The binder covered an exposed β-strand edge of a DUF3303 domain-containing protein from the Terrabacteria group, together with the largely hydrophobic helical surface beside it.

Target sequence: MLFHITHRHDESTCPLHDEELGNATFGTVLATLEANVDNVIGAWTDPAGHRVFFVVEASDATQILMGLWPIIPAGTADIVPVLDTAKMLAAREEKLKS

Starting binder sequence: SIEELKKLLKKYKIKEASIYPEYDEDGEDVYFYIEIYNEKGEQIFEIKIRPPVESASKLLDLLEKYSSNLTAEEFLEFMEKLEEER

Structure prediction before any mutation:
């Protein structure tokens, strides 16, 4: 199952202001996420917006909770189940043909 | 791992966590807030999860064993039990 994850923080909580904190959080989170979820489809950073985005495959949200804990002190995380748009549209198209 | 989580909770002086469900306006979908607090009582992290129905049921069952406010030790125990059920 696919999940979209948005991590947000602000300038006051940005771990990139501290090299050690940045290494312990963002330098570690991708590896921790890969160890706990079934697959990491992608990871992207918006440094100016203080956001990081992930798309992962997981059996349930608990795997993602275990994967994201290195960034616990850095802000918020919004975890939402999502569908592959192309697959969803293809399935809808097949249904409409019947 | 749980051992890495223990180290992070100590490093950032995490005192407690709050875990609670919220339902959407129609009452059909549930999502969970996990709010992490430091020793000063400040919320330093928030996780919002919209799990699939099956995962939501497992989380609700597990939360029945704990209050909505967990000490750092109880939060570690909660996460440990989630890992075991995986």
């Amino acid at each position: 199952m696919l999940f979209h994850i948005t991590h947000r923080h602000d300038e006051s909580t940005c771990p990139l202001h501290d090299e050690e904190l940045g290494n312990a959080t963002f330098g570690t989170v991708l590896a921790t996420l890969e160890a706990n979820v079934d697959n990491v489809i992608g990871a992207w950073t918006d440094p100016a917006g203080h956001r990081v985005f992930f798309v992962v495959e997981a059996s349930d949200a608990t795997q993602i909770l275990m994967g994201l804990w290195p960034i616990i002190p850095a802000g918020t995380a919004d975890i939402v189940p999502v569908l592959d748009t192309a697959k969803m549209l293809a399935a809808r198209e097949e249904k409409l043909k019947s | 791992s749980i051992e890495e989580l223990k180290k992070l909770l100590k490093k950032y002086k995490i005192k407690e966590a709050s875990i609670y469900p919220e339902y959407d306006e129609d009452g059909e979908d549930v999502y969970f807030y996990i709010e992490i607090y430091n020793e000063k009582g400040e919320q330093i992290f928030e996780i919002k999860i919209r799990p699939p129905v099956e995962s939501a049921s497992k989380l609700l069952d597990l939360l029945e064993k704990y209050s909505s406010n967990l000490t750092a030790e109880e939060f570690l125990e909660f996460m440990e039990k989630l890992e075991e059920e995986r």

The binder's third strand paired with the target's edge through backbone hydrogen bonds to Gly75, Ala77 and Ile79. Its first helix lay over the target's Trp69, Pro73 and Leu21, and its last helix over Thr62, Leu65 and Met66. All structures and outcomes here were computational predictions, untested by experiment. Each variant was built on, and compared with, the best binder so far, called the parent sequence.

## Variant 1: I49H+M79L

I49H+M79L was predicted to be damaging. Binder Ile49, on the pairing strand, had rested against target Ala61 and Ile79, while binder Met79 had covered target Leu65 and Met66. The variant could not be placed reliably. A polar imidazole probably suited that greasy patch poorly, although the leucine may have contributed.

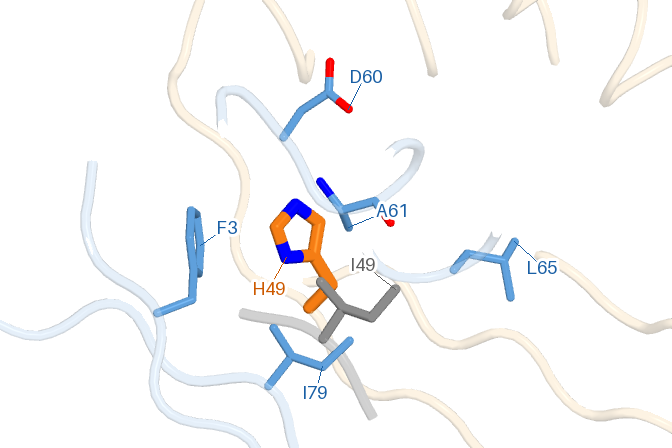
I49H beside target Ala61, Leu65 and Ile79, with the old side chain gray, the new one orange and target residues blue. These views use one predicted model apiece and draw its polar contacts as dashes; some don't hold up in repeat predictions, and the text doesn't count them.

## Variant 2: E4K+R50Y

With E4K+R50Y, the modelled interaction got weaker. Binder Glu4, in the first helix, had touched target Trp69, and binder Arg50 had paired with target Ile79 through its backbone. Tyrosine could in principle make the same bond, and with no dependable model of the complex, the loss went unexplained.

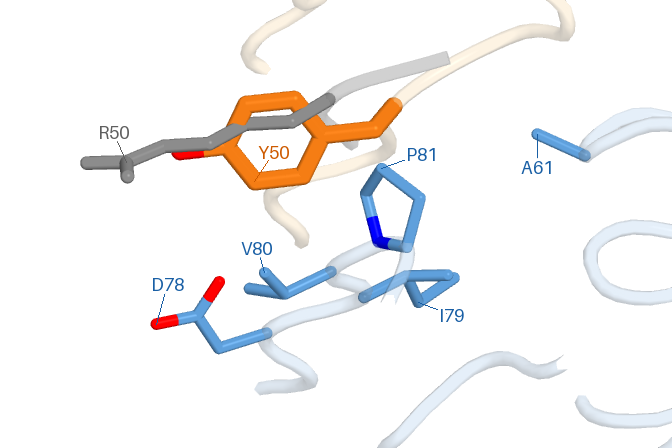
R50Y, overlaid on the parent's pose, near target Asp78, Ile79 and Pro81.

## Variant 3: I36T+E46Y

The I36T+E46Y pair was predicted to be damaging. Binder Ile36, on the second strand, had only grazed target Ile72, whereas binder Glu46 had lain against target Thr76 and made backbone bonds to Gly75 and Ala77. The binding mode became uncertain. Either a less hydrophobic sheet or a bulky ring at the pairing edge could have been responsible.

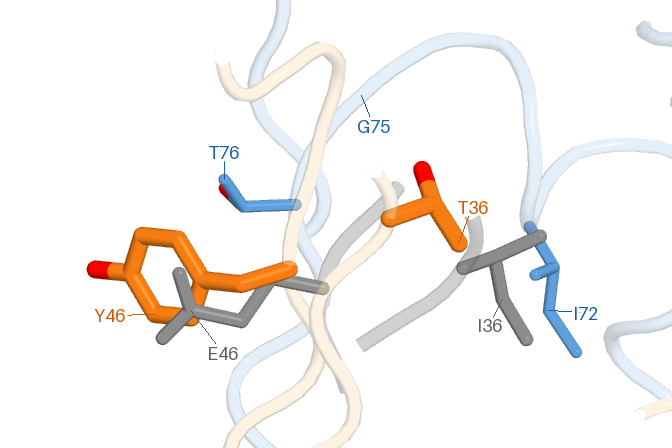
E46Y and I36T with target Ile72, Gly75 and Thr76.

## Variant 4: L8F+L59W

L8F+L59W was predicted to be tolerated, without real gain. In the binder's first helix, Phe8 kept leucine's contact with target Trp69 and also reached Ile72. Binder position 59, in the second helix, made no consistent contact as either residue. There was apparently room for the larger rings, but the parent sequence was retained.

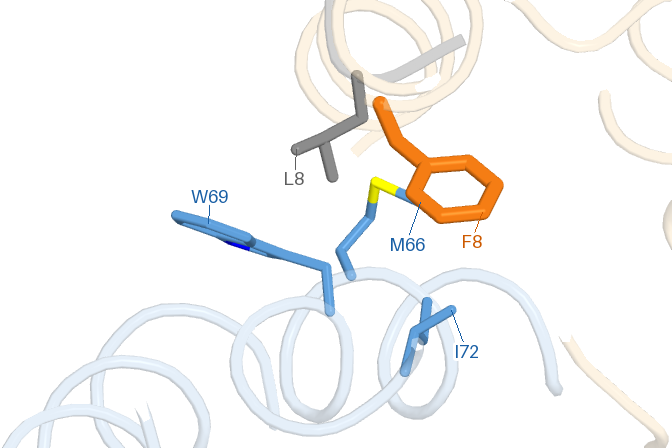
L8F near target Met66, Trp69 and Ile72, with the old binder overlaid on the new pose.

## Variant 5: L5F+R50Y+S55L

Combining L5F, R50Y and S55L weakened the modelled interaction. Binder Leu5 had leaned on target Trp69, Arg50 had paired with the target strand, and loop residue Ser55 had skimmed target Asp60. No trustworthy pose emerged. Its second appearance in a weaker variant made Tyr50 a suspect, though it was never tested alone.

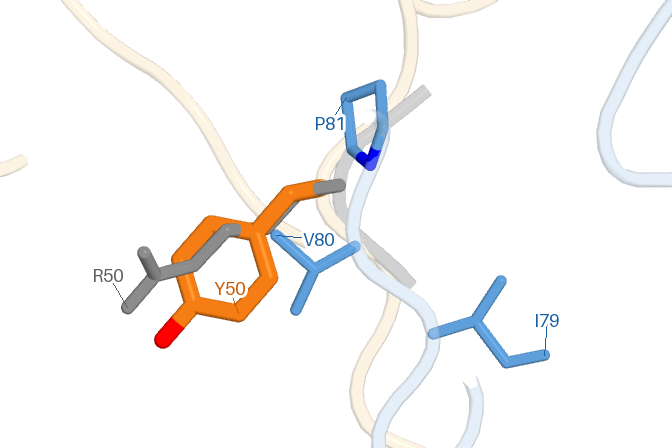
R50Y alongside target Ile79, Val80 and Pro81.

## Variant 6: I44V+E46G+R86Y

For I44V+E46G+R86Y, the predicted effect was damaging. Binder Ile44 had brushed target residues 72 to 75, Glu46 had paired with the target strand, and the terminal Arg86 had met target Asp60 and Gln63. The variant's position was poorly defined. Glycine favors flexibility and may have loosened the pairing strand, but the mutations could not be separated.

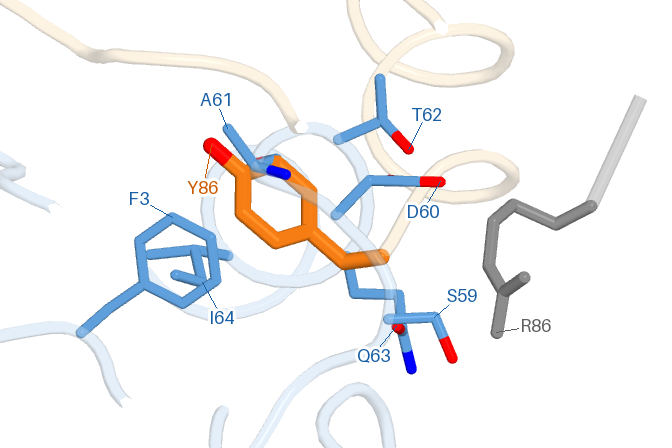
R86Y, overlaid on the parent's pose, near target Asp60, Thr62 and Gln63.

## Variant 7: F45R

F45R left the modelled interaction about as strong as before. On the pairing strand, binder Phe45 had nestled among target Ile71, Ile72, Gly75 and Thr76. Arginine instead ran along Pro73, Ala74 and Gly75, hydrogen bonding to the Pro73 backbone.

The binder shifted, bringing its Leu5 and Leu8 onto target Pro73 and moving Leu8 from Trp69 to Thr25, while its Glu46 lost hold of target Gly75 and Thr76. Gains and losses seemed to cancel, and the mutation was not kept.

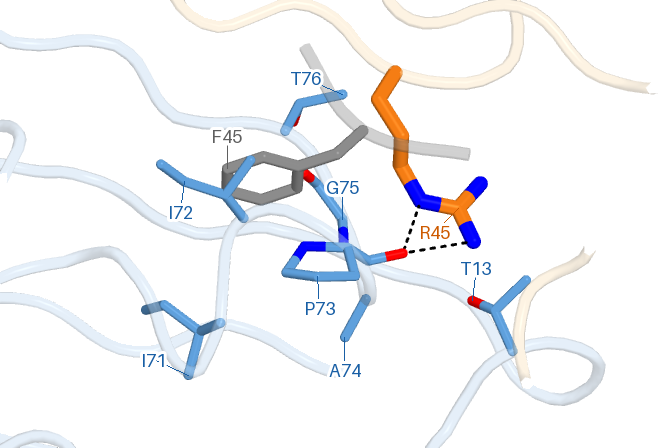
F45R beside target Ile72, Pro73, Ala74 and Gly75.

## Variant 8: K11R

K11R was predicted to be tolerated. Binder Lys11, in the first helix, had scarcely reached target Ala24, while the longer arginine formed a salt bridge with target Glu20. Exposed ion pairs compete with water, which may explain the lack of benefit. The parent sequence stood.

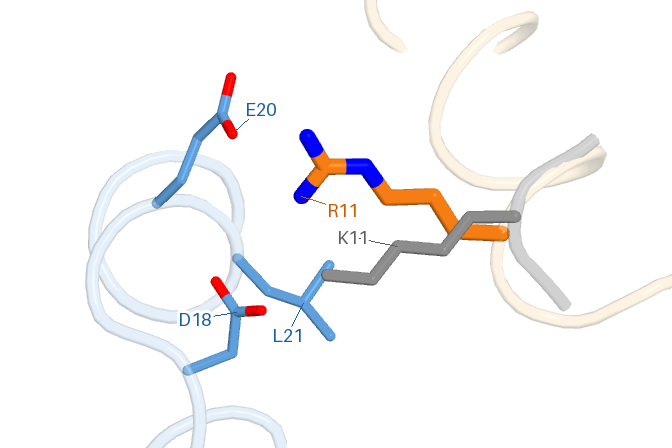
K11R near target Asp18, Glu20 and Leu21, with the old binder overlaid on the new pose.

## Variant 9: I49V

After I49V, the modelled interaction was essentially unchanged. Valine preserved the contacts with target Ala61 and Ile79, and binder Ile36 and Phe75 gained contact with target Trp69. A smaller β-branched hydrophobe apparently served equally well, but it was not adopted.

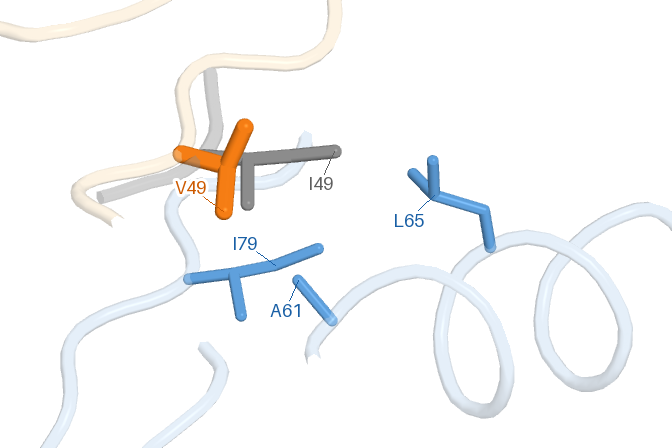
I49V among target Ala61, Leu65 and Ile79.

## Variant 10: F45R+L82V

F45R+L82V made the modelled interaction much stronger and became the parent sequence. Binder Arg45 again bonded to the target's Pro73 backbone, with a similar shift in pose. In the binder's last helix, Leu82 had touched only target Thr62, whereas valine also reached Leu65 and Met66.

Since F45R alone had been neutral, L82V appeared to make the difference, perhaps because a shorter side chain let the helix seat more closely. Whether it needed Arg45 remained untested.

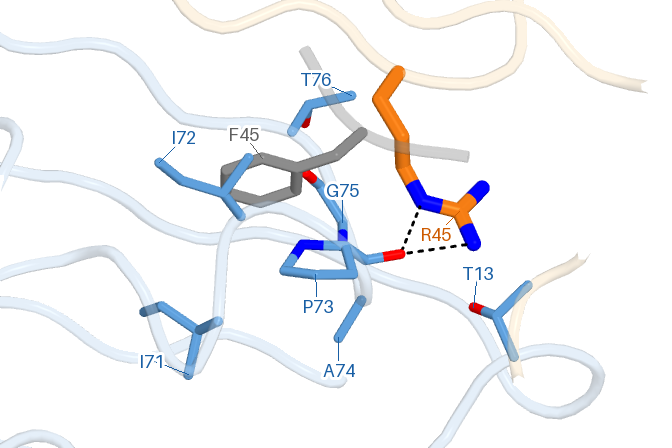
F45R against target Pro73, Ala74 and Gly75.

## Variant 11: P51A

P51A was predicted to be advantageous and was carried forward. Near the end of the pairing strand, binder Pro51 had touched target Phe3 and Ala61, and alanine kept only Phe3. Binder Glu46 meanwhile gained a hydrogen bond to target Thr76. Removing proline's backbone constraint may have let the strand settle more comfortably.

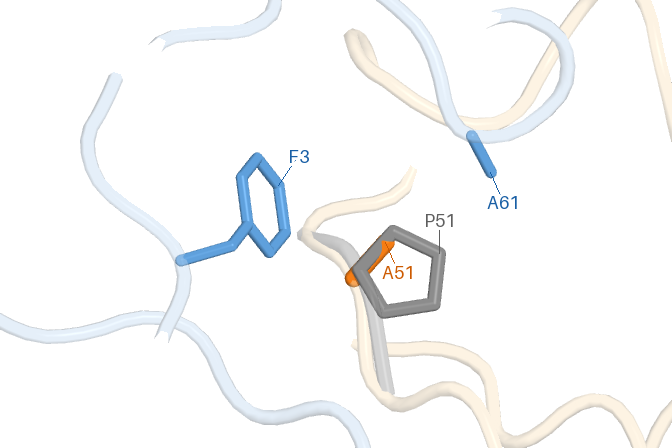
P51A next to target Phe3 and Ala61.

## Variant 12: I47A+K58R

The prediction for I47A+K58R was neutral, so the parent sequence stayed. Shortening binder Ile47 nearly removed its contacts with target Ile72 and Ala77. In the binder's second helix, Arg58 stayed against target Asp60 and added a hydrogen bond involving the backbone. Either the changes offset each other or bulk at position 47 mattered little.

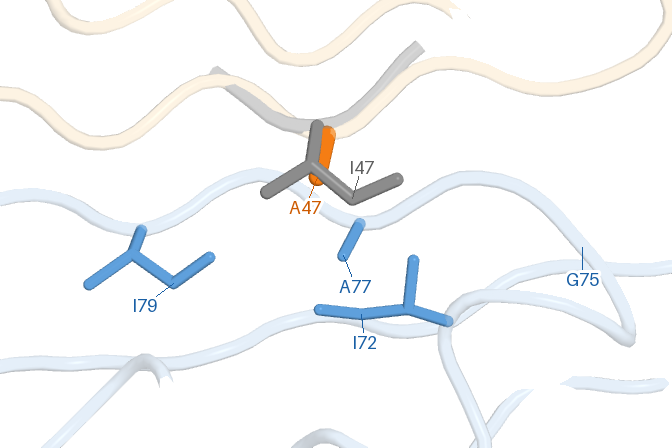
I47A near target Ile72, Ala77 and Ile79.

## Variant 13: Y12F

Y12F was predicted to be tolerated and was not taken up. Binder Tyr12, in the first helix, had hydrogen bonded to the backbone of target Thr13. Phenylalanine lost that contact but still lay against target Leu21, Pro73 and Ala74, suggesting that the hydroxyl added little.

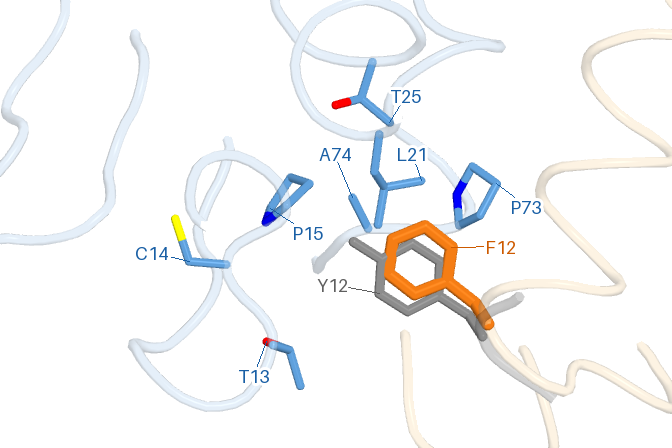
Y12F among target Thr13, Leu21, Pro73 and Ala74.

## Variant 14: L5A+R50L+E83D

With L5A+R50L+E83D, the modelled interaction became far weaker. Binder Ala5 still touched target Trp69 but no longer reached Pro73, and binder Leu8 lost target Pro70. Binder Leu50 kept the backbone pairing with target Ile79 and added contact with Val80, while Asp83, in the last helix, stayed on target Met66. Thinner packing under the first helix was a plausible cause, although replacing Arg50 had again accompanied a loss.

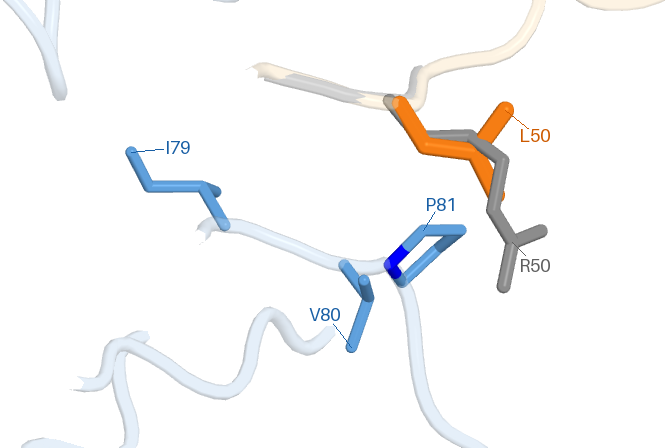
R50L along target Ile79, Val80 and Pro81.

## Variant 15: K11R+I47T+S55L

Together, K11R+I47T+S55L were predicted to be advantageous, giving a new parent sequence. Binder Arg11 kept contact with target Leu21 and formed a salt bridge, this time with Asp18. Binder Thr47 retained target Ala77 but gave up Ile72, which binder Ile36 picked up.

Binder Leu55 traded serine's hydrogen bond to the target's Ser59 backbone for packing against Met1, Phe3 and Ser59, keeping its backbone bond to Ala61. Covering that hydrophobic corner may have helped, though no mutation was isolated in this background.

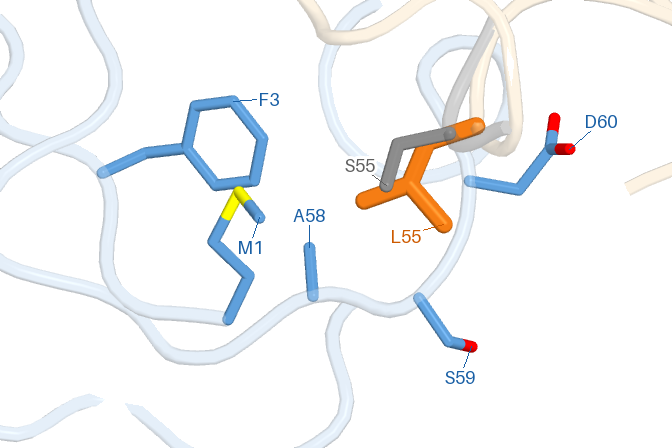
S55L beside target Met1, Phe3 and Ser59.

## Variant 16: Y12F

On the updated parent sequence, Y12F made no appreciable difference to the modelled interaction. The bond to target Thr13 disappeared, while the ring stayed on Leu21, Pro73 and Ala74. The hydroxyl again looked dispensable, and tyrosine was left in place.

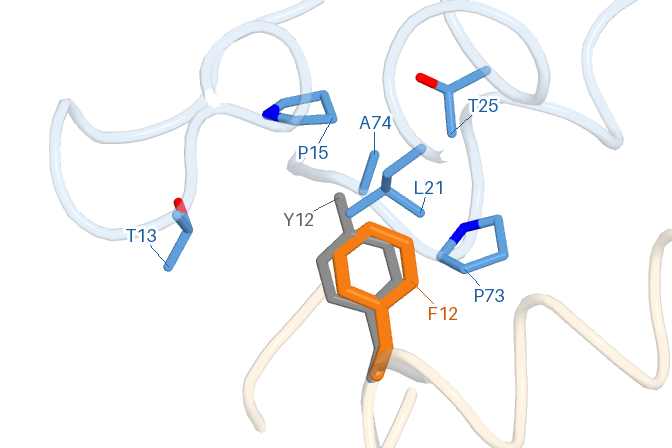
Y12F with target Thr13, Leu21, Pro73 and Ala74.

## What the target wanted

The best design was variant 15, carrying K11R+F45R+I47T+P51A+S55L+L82V. It had a confidently modelled interface and was predicted to bind far better than the starting binder.

Final binder sequence: SIEELKKLLKRYKIKEASIYPEYDEDGEDVYFYIEIYNEKGEQIRETKIRAPVELASKLLDLLEKYSSNLTAEEFLEFMEKVEEER

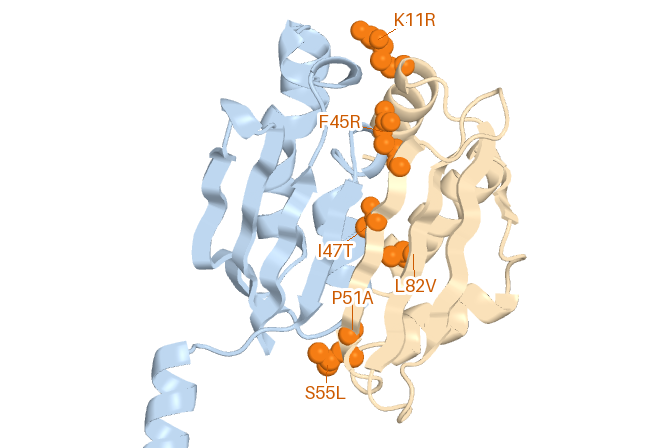
The final complex, with the target pale blue, the binder pale orange and side chains that differ from the start as orange spheres.

The predictions favored a strand whose residues 46, 48 and 50 paired with the target's Ala77 and Ile79 backbone, with a β-branched hydrophobe at binder position 49 and alanine rather than proline at 51. Around it, they favored nonpolar packing: binder Leu5 and Leu8 over target Trp69 and Pro73, an aromatic ring at 12 against target Leu21, and compact Val82 on target Thr62, Leu65 and Met66. Binder Leu55, against target Met1 and Phe3, belonged to a beneficial combination. Arginines at binder positions 11 and 45 supplied polar contacts, though neither helped alone, and position 47 accepted smaller residues.

The changes to avoid were histidine at binder position 49 and replacements of Leu5, Glu46 or Arg50. All appeared only in combination with other mutations, so their individual costs remained uncertain.